Side-chain changes in a minibinder against an ABM domain-containing protein

The target was an ABM domain-containing protein. Its binding site comprised the C-terminal strand and an adjacent helical surface, both engaged by an 82-residue minibinder.

Target sequence: MKNVIVAQISVKKEFNTEFLDFAEIMVTKSNNEDGCITYRLNKDVYNDNEYLFYEEYINKEAIDFHNTSSHFIDFINKISPMLLKEPIINIY

Starting binder sequence: MKRYRLKYYRIFTKTKEELKKAFKETVEELKELAKENPEKNFKVVKENENKIYLEGDDGSILLAAIADDGKTVVIAIMEEEQ

A model of the two together, with the target as the first chain:
Amino acid sequence: MKNVIVAQISVKKEFNTEFLDFAEIMVTKSNNEDGCITYRLNKDVYNDNEYLFYEEYINKEAIDFHNTSSHFIDFINKISPMLLKEPIINIY
Amino acid sequence: MKRYRLKYYRIFTKTKEELKKAFKETVEELKELAKENPEKNFKVVKENENKIYLEGDDGSILLAAIADDGKTVVIAIMEEEQ
């Protein structure tokens, strides 16, 4: 059984490169989670500071693990001053 | 489909004592916030010396954690948007 999360993130343009450096680490570590099926970062081709994370997990416990992981906490800590607005999270 | 807004806060500290106190106070504040929203029926999913994670029946999340920098309490609140 899958759980799908789509996160929309708007980044301040001066932080685009720095954001992507931290996001690469987040993507790598998230894909190494036993319960993570897919963790992808996509960039909007028309708005190069708009990003979408597409995430699939095997169950709810896998999501809880992701949300409490050190790489998730460190990512939030690093990127929060880079954001234009609050991320939008859709769960399917 | 459920849609949420994710709010972030950080508390910076100068000493280990300040960090521990800030985290402890944050834990109590999140537990109080959970009690102020009884309809969401928040449950503690994880709690230890460095993290607390509460989840409501509607998927709302109250999270606080000590960051790996050893100086920052990270707070994340995810609330359903209508």

All structures and binding outcomes described here were predicted by computation, and none came from an assay. Each mutant was made from, and compared with, the best design up to that point, termed the template.

1. Lys46→His changed a residue in the binder's second strand that hydrogen-bonded to and packed against target Thr68. Carrying this change, the binder was predicted to attach about as firmly as before, and the template was kept. His46 made no steady target contact, suggesting that the lysine's interactions contributed little.

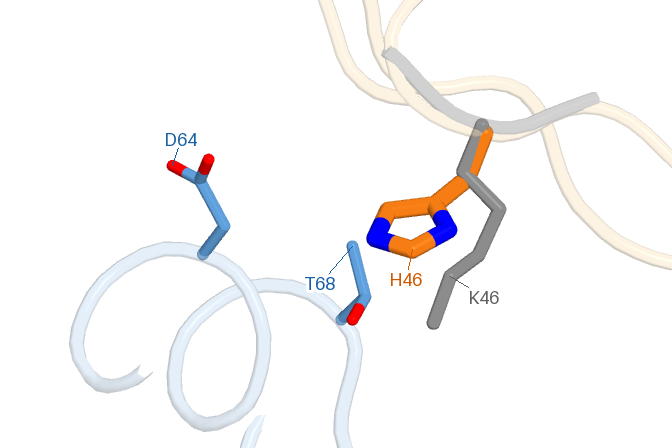
Lys46→His with target Asp64 and Thr68, showing the old side chain in gray, the new one in orange and target residues in blue. The close-ups each come from a single predicted structure, whose polar contacts are dashed; the text counts only contacts that most of the models share.

2. Ile61→Tyr replaced a fourth-strand residue that only grazed target Asn67. The predicted result was an improvement, and this mutant became the template. Tyr61 packed against Asn67, probably helped by the ring's longer reach. Among other adjustments, the backbone of binder Lys2 gained a hydrogen bond to target Asn90, while binder Asp69 lost one to target Asn77.

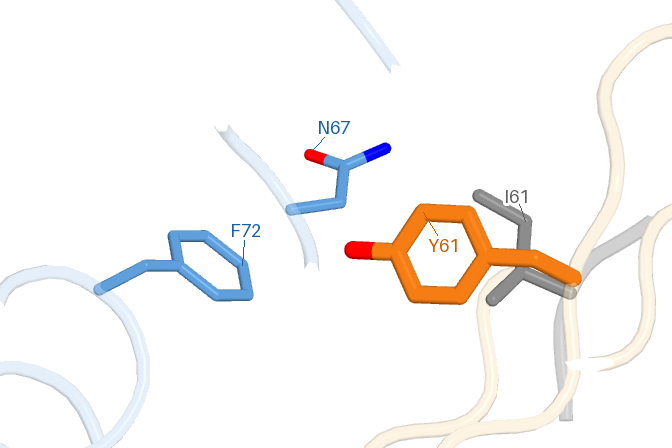
Ile61→Tyr with target Asn67 and Phe72.

3. Arg3→Val altered the first strand, where the arginine rested against target Ile88. For predicted binding, the change was roughly neutral, and it was not retained. Val3 only brushed target Ile88, Ile89 and Asn90, so close packing here appeared dispensable.

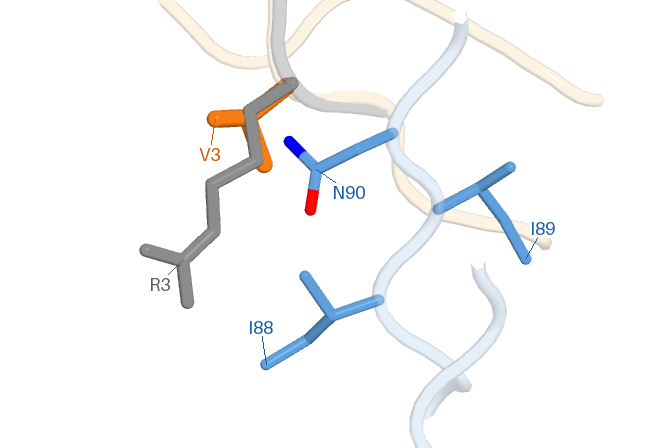
Arg3→Val with target Ile88, Ile89 and Asn90.

4. Lys7→Ile replaced a first-strand lysine that lay against target Glu86. The mutant was judged a weaker binder in the model and was set aside. Ile7 scarcely reached Glu86, and binder Lys2 lost its backbone hydrogen bond to target Asn90, although binder Tyr8 gained contact with target Ile76. A long, positive side chain probably suited the acidic neighbor better than a branched hydrocarbon did.

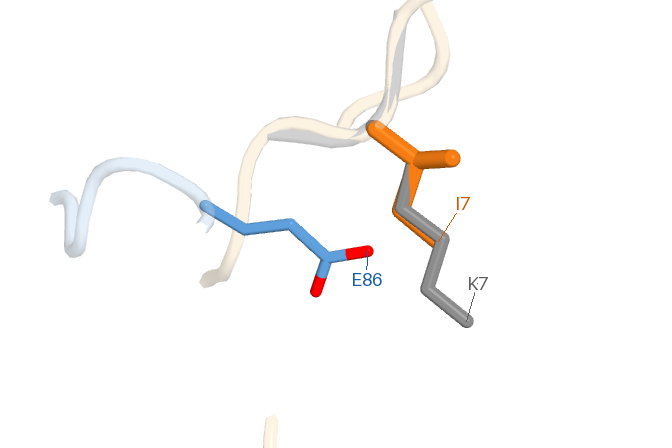
Lys7→Ile with target Glu86.

5. Lys2→Thr changed a first-strand binder residue whose backbone hydrogen-bonded to target Asn90. So edited, the binder was expected to bind about as strongly, and the template stood. Thr2 kept the bond, consistent with a main-chain interaction that depended little on the side chain.

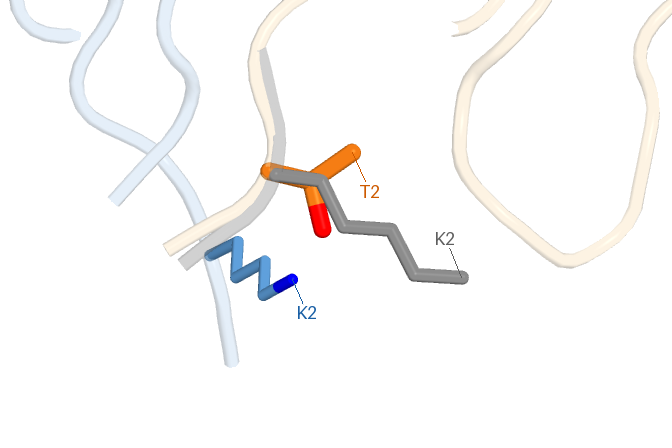
Binder Lys2→Thr with the target's own Lys2.

6. Asp69→Thr replaced a loop residue that lightly touched target Asn77. With this change, the binder was predicted to attach far less firmly, and Asp69 was kept. Thr69 had no steady target contact, the binder shifted, and its N-terminal residues lost contacts with target Ile89, Asn90 and Tyr92. Aspartate often stabilizes turns and may have held this loop in shape.

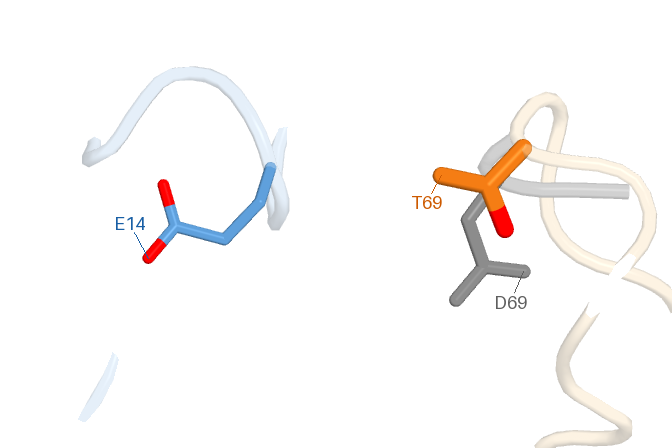
Asp69→Thr with target Glu14, the template superimposed on the mutant's pose.

7. Tyr4→Val shortened a first-strand residue that paired with the backbone of target Ile89 and packed against both Ile89 and Ile91. The computed outcome was a large setback, and the change was dropped. Val4 preserved both interactions with Ile89 but no longer reached Ile91. The ring's coverage of this hydrophobic patch seemed important, and new contacts elsewhere with target Ile76 and Asn77 did not compensate.

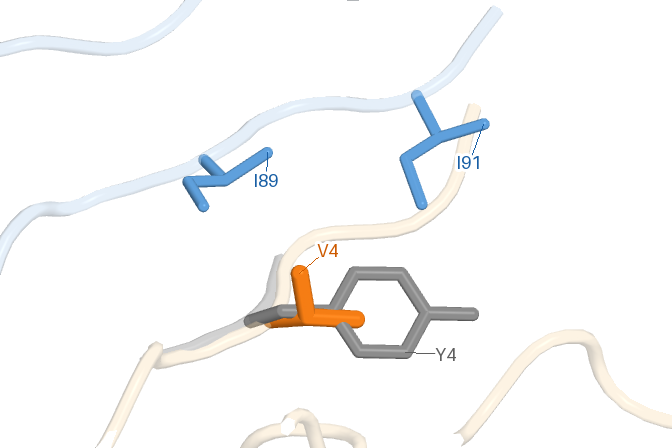
Tyr4→Val with target Ile89 and Ile91.

8. Leu6→Tyr enlarged a first-strand residue that packed against target Pro87 and shared a backbone hydrogen bond with it. For modelled binding, the change was strongly detrimental, and Leu6 stayed. Tyr6 kept those interactions and added packing against target Phe72 and Ile76, while binder Lys2 lost its bond to target Asn90. The contacts did not readily explain so large a decline, though the ring may have crowded a space better fitted to leucine.

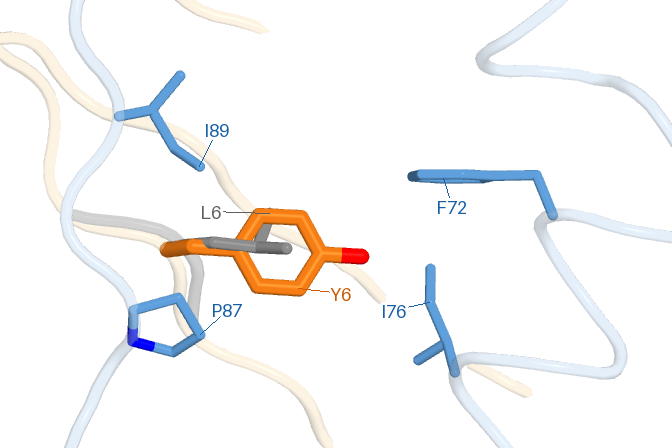
Leu6→Tyr with target Phe72, Ile76, Pro87 and Ile89.

9. Glu80→Leu altered a fifth-strand residue with no steady target contact. The mutant was rated a better binder in the prediction and became the template, carrying Tyr61 and Leu80. Leu80 likewise made no lasting contact. Binder Asp69 regained its hydrogen bond to target Asn77, and binder Lys2 lost its bond to target Asn90. The benefit was presumably indirect, perhaps arising within the binder's own sheet.

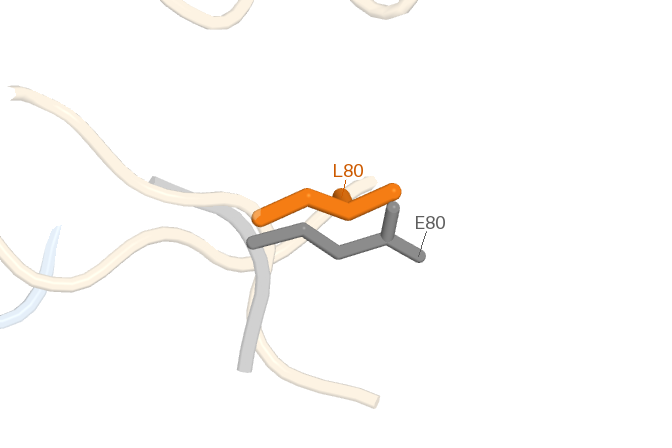
Glu80→Leu, with no target residue near enough to be drawn.

10. Ala76→Gln lengthened another fifth-strand residue that lacked steady target contact. Edited in this way, the binder was expected to bind far less strongly, and the template was retained. Gln76 hydrogen-bonded to and packed against target Asn67, but the binder sat in a different pose. The original arrangement probably had no room for the longer, polar side chain.

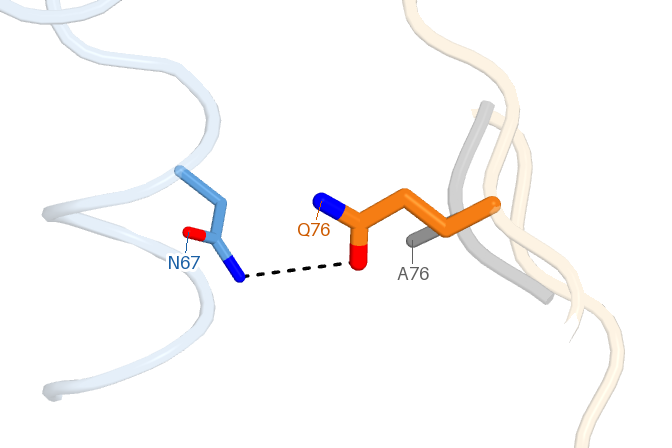
Ala76→Gln with target Asn67, the template superimposed on the mutant's pose.

11. Asp69→His changed the loop aspartate, which now hydrogen-bonded to target Asn77. Carrying histidine, the binder was predicted to attach much less firmly, and the change was discarded. His69 found no steady partner, the pose shifted, and binder Arg10 lost its packing against Asn77 and its bond to that residue's backbone. Because threonine had also fared poorly when the template lacked the Asp69 bond, the aspartate's charge or influence on loop shape probably mattered beyond that bond.

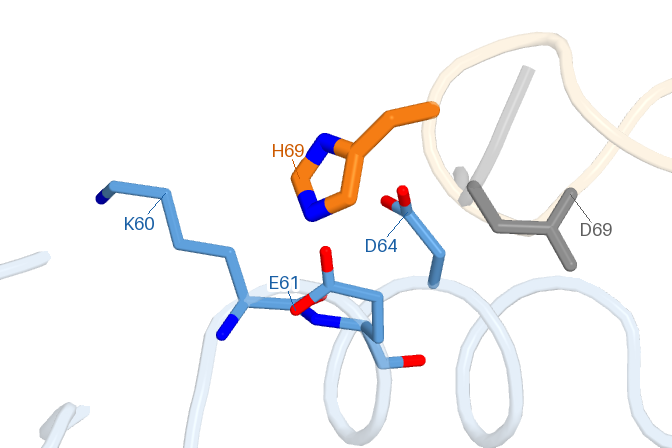
Asp69→His with target Lys60, Glu61 and Asp64, the template superimposed on the mutant's pose.

12. Lys51→Leu replaced a third-strand lysine that lay against target Thr68 and hydrogen-bonded to its backbone. The prediction amounted to a major setback, so Lys51 remained. Leu51 made no steady target contact, and binder Arg5, Leu6 and Lys46 lost interactions with target Ile88, Pro87 and Thr68, respectively. The lysine's amino group likely provided an anchor that a hydrocarbon side chain could not.

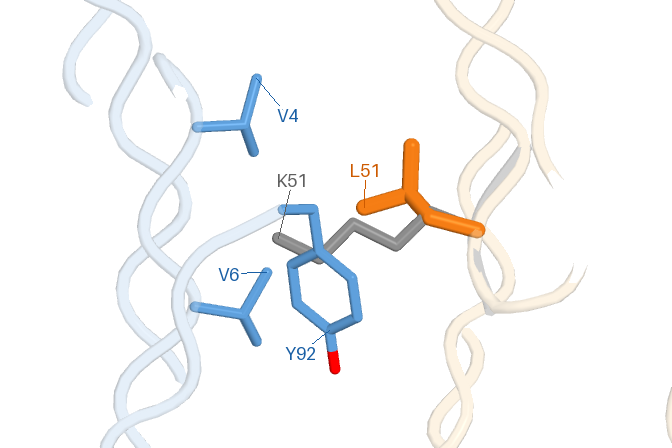
Lys51→Leu with target Val4, Val6 and Tyr92, the template superimposed on the mutant's pose.

13. Met1→Trp enlarged the binder's N-terminal residue, which rested on target Asn90 and Tyr92. For computed binding, the change was essentially neutral, and it was not carried forward. Trp1 touched the same residues, suggesting that the chain end accommodated extra bulk without profiting from it.

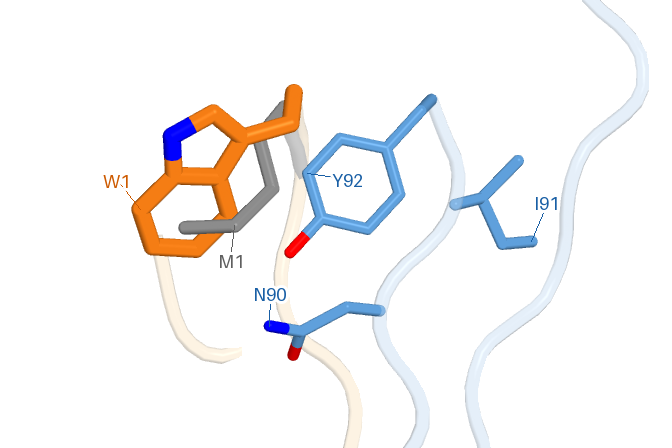
Met1→Trp with target Asn90, Ile91 and Tyr92.

14. Ala67→Tyr replaced a loop alanine in glancing contact with target Ile73 and Asn77. The mutant was judged a far weaker binder in the model and was rejected. It could not be placed on the target with confidence, so no new contacts were assigned. The ring may have been too large to fit beside the target helix.

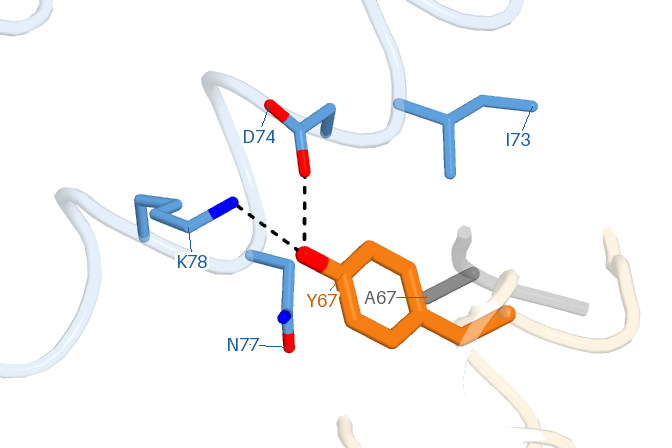
Ala67→Tyr with target Ile73, Asp74, Asn77 and Lys78.

15. Glu55→Phe changed a third-strand glutamate that formed a salt bridge with target Lys60 and lay near the like-charged target Asp64. With this edit, the binder was expected to bind about as strongly, and the template was unchanged. Phe55 packed against Lys60. That packing, together with relief of the repulsion, may have offset the lost salt bridge.

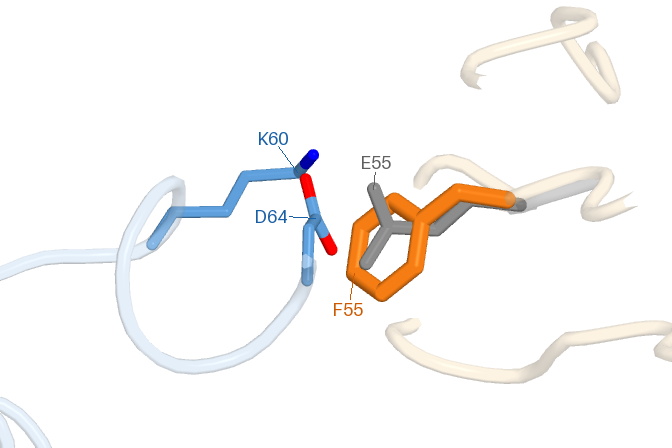
Glu55→Phe with target Lys60 and Asp64.

16. Ala65→Gly removed a fourth-strand methyl group that packed against target Ile73. Carrying glycine, the binder was predicted to attach more firmly, and the change was kept. Gly65 only grazed Ile73, while binder Lys51 gained a hydrogen bond to target Ser70 and binder Lys46 lost one to target Thr68. The smaller residue may have let the sheet settle more favorably against the target's helical surface.

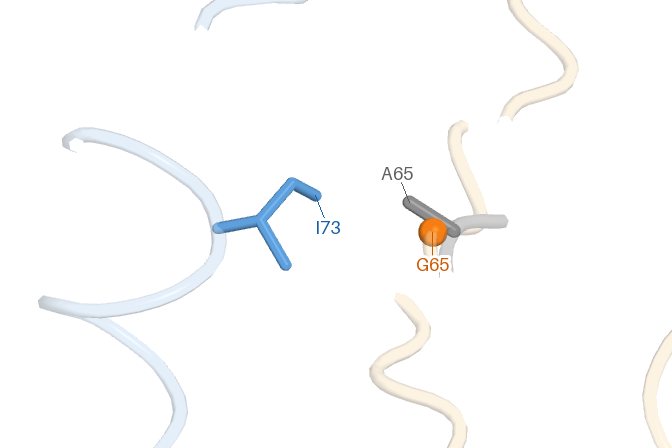
Ala65→Gly with target Ile73.

The best design combined Ile61→Tyr, Glu80→Leu and Ala65→Gly. Its predicted binding was far better than that of the starting binder, and its interface was modelled with confidence.

Final binder sequence: MKRYRLKYYRIFTKTKEELKKAFKETVEELKELAKENPEKNFKVVKENENKIYLEGDDGSYLLAGIADDGKTVVIAIMELEQ

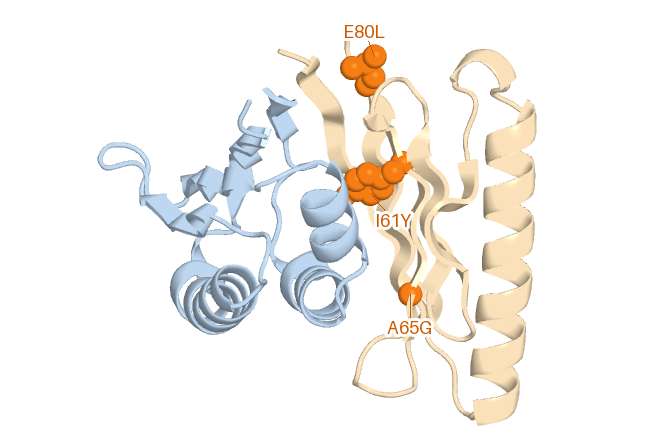
The final complex, with the target in pale blue, the binder in pale orange and side chains that differ from the start as orange spheres.

Overall, the predictions favored a binder whose first strand paired with the target's C-terminal strand, through backbone bonds from binder Lys2, Tyr4 and Leu6 to target Ile91, Ile89 and Pro87. Along that binder strand, they preferred an aromatic ring at position 4, a medium-sized aliphatic side chain at 6 and a lysine at 7, beside target Glu86. Against the helical surface, they favored the hydrogen-bond donor Lys51 at target Thr68 and Ser70, the aromatic Tyr61 at target Asn67, and the short, acidic Asp69 near target Asn77. Glycine was preferred at binder position 65, as was leucine at 80, outside the contact surface. Binder Tyr8, Leu63, Val74 and Met78 added hydrophobic packing, and Arg10 and Tyr53 added hydrogen bonds, but none of these was varied.

Binder positions 1, 2, 3, 46 and 55 each tolerated the one substitution tried. The predictions argued against shrinking Tyr4, replacing Asp69, making Lys7 or Lys51 hydrophobic, or adding bulk at binder positions 6, 67 or 76, even where the larger side chain made new target contacts.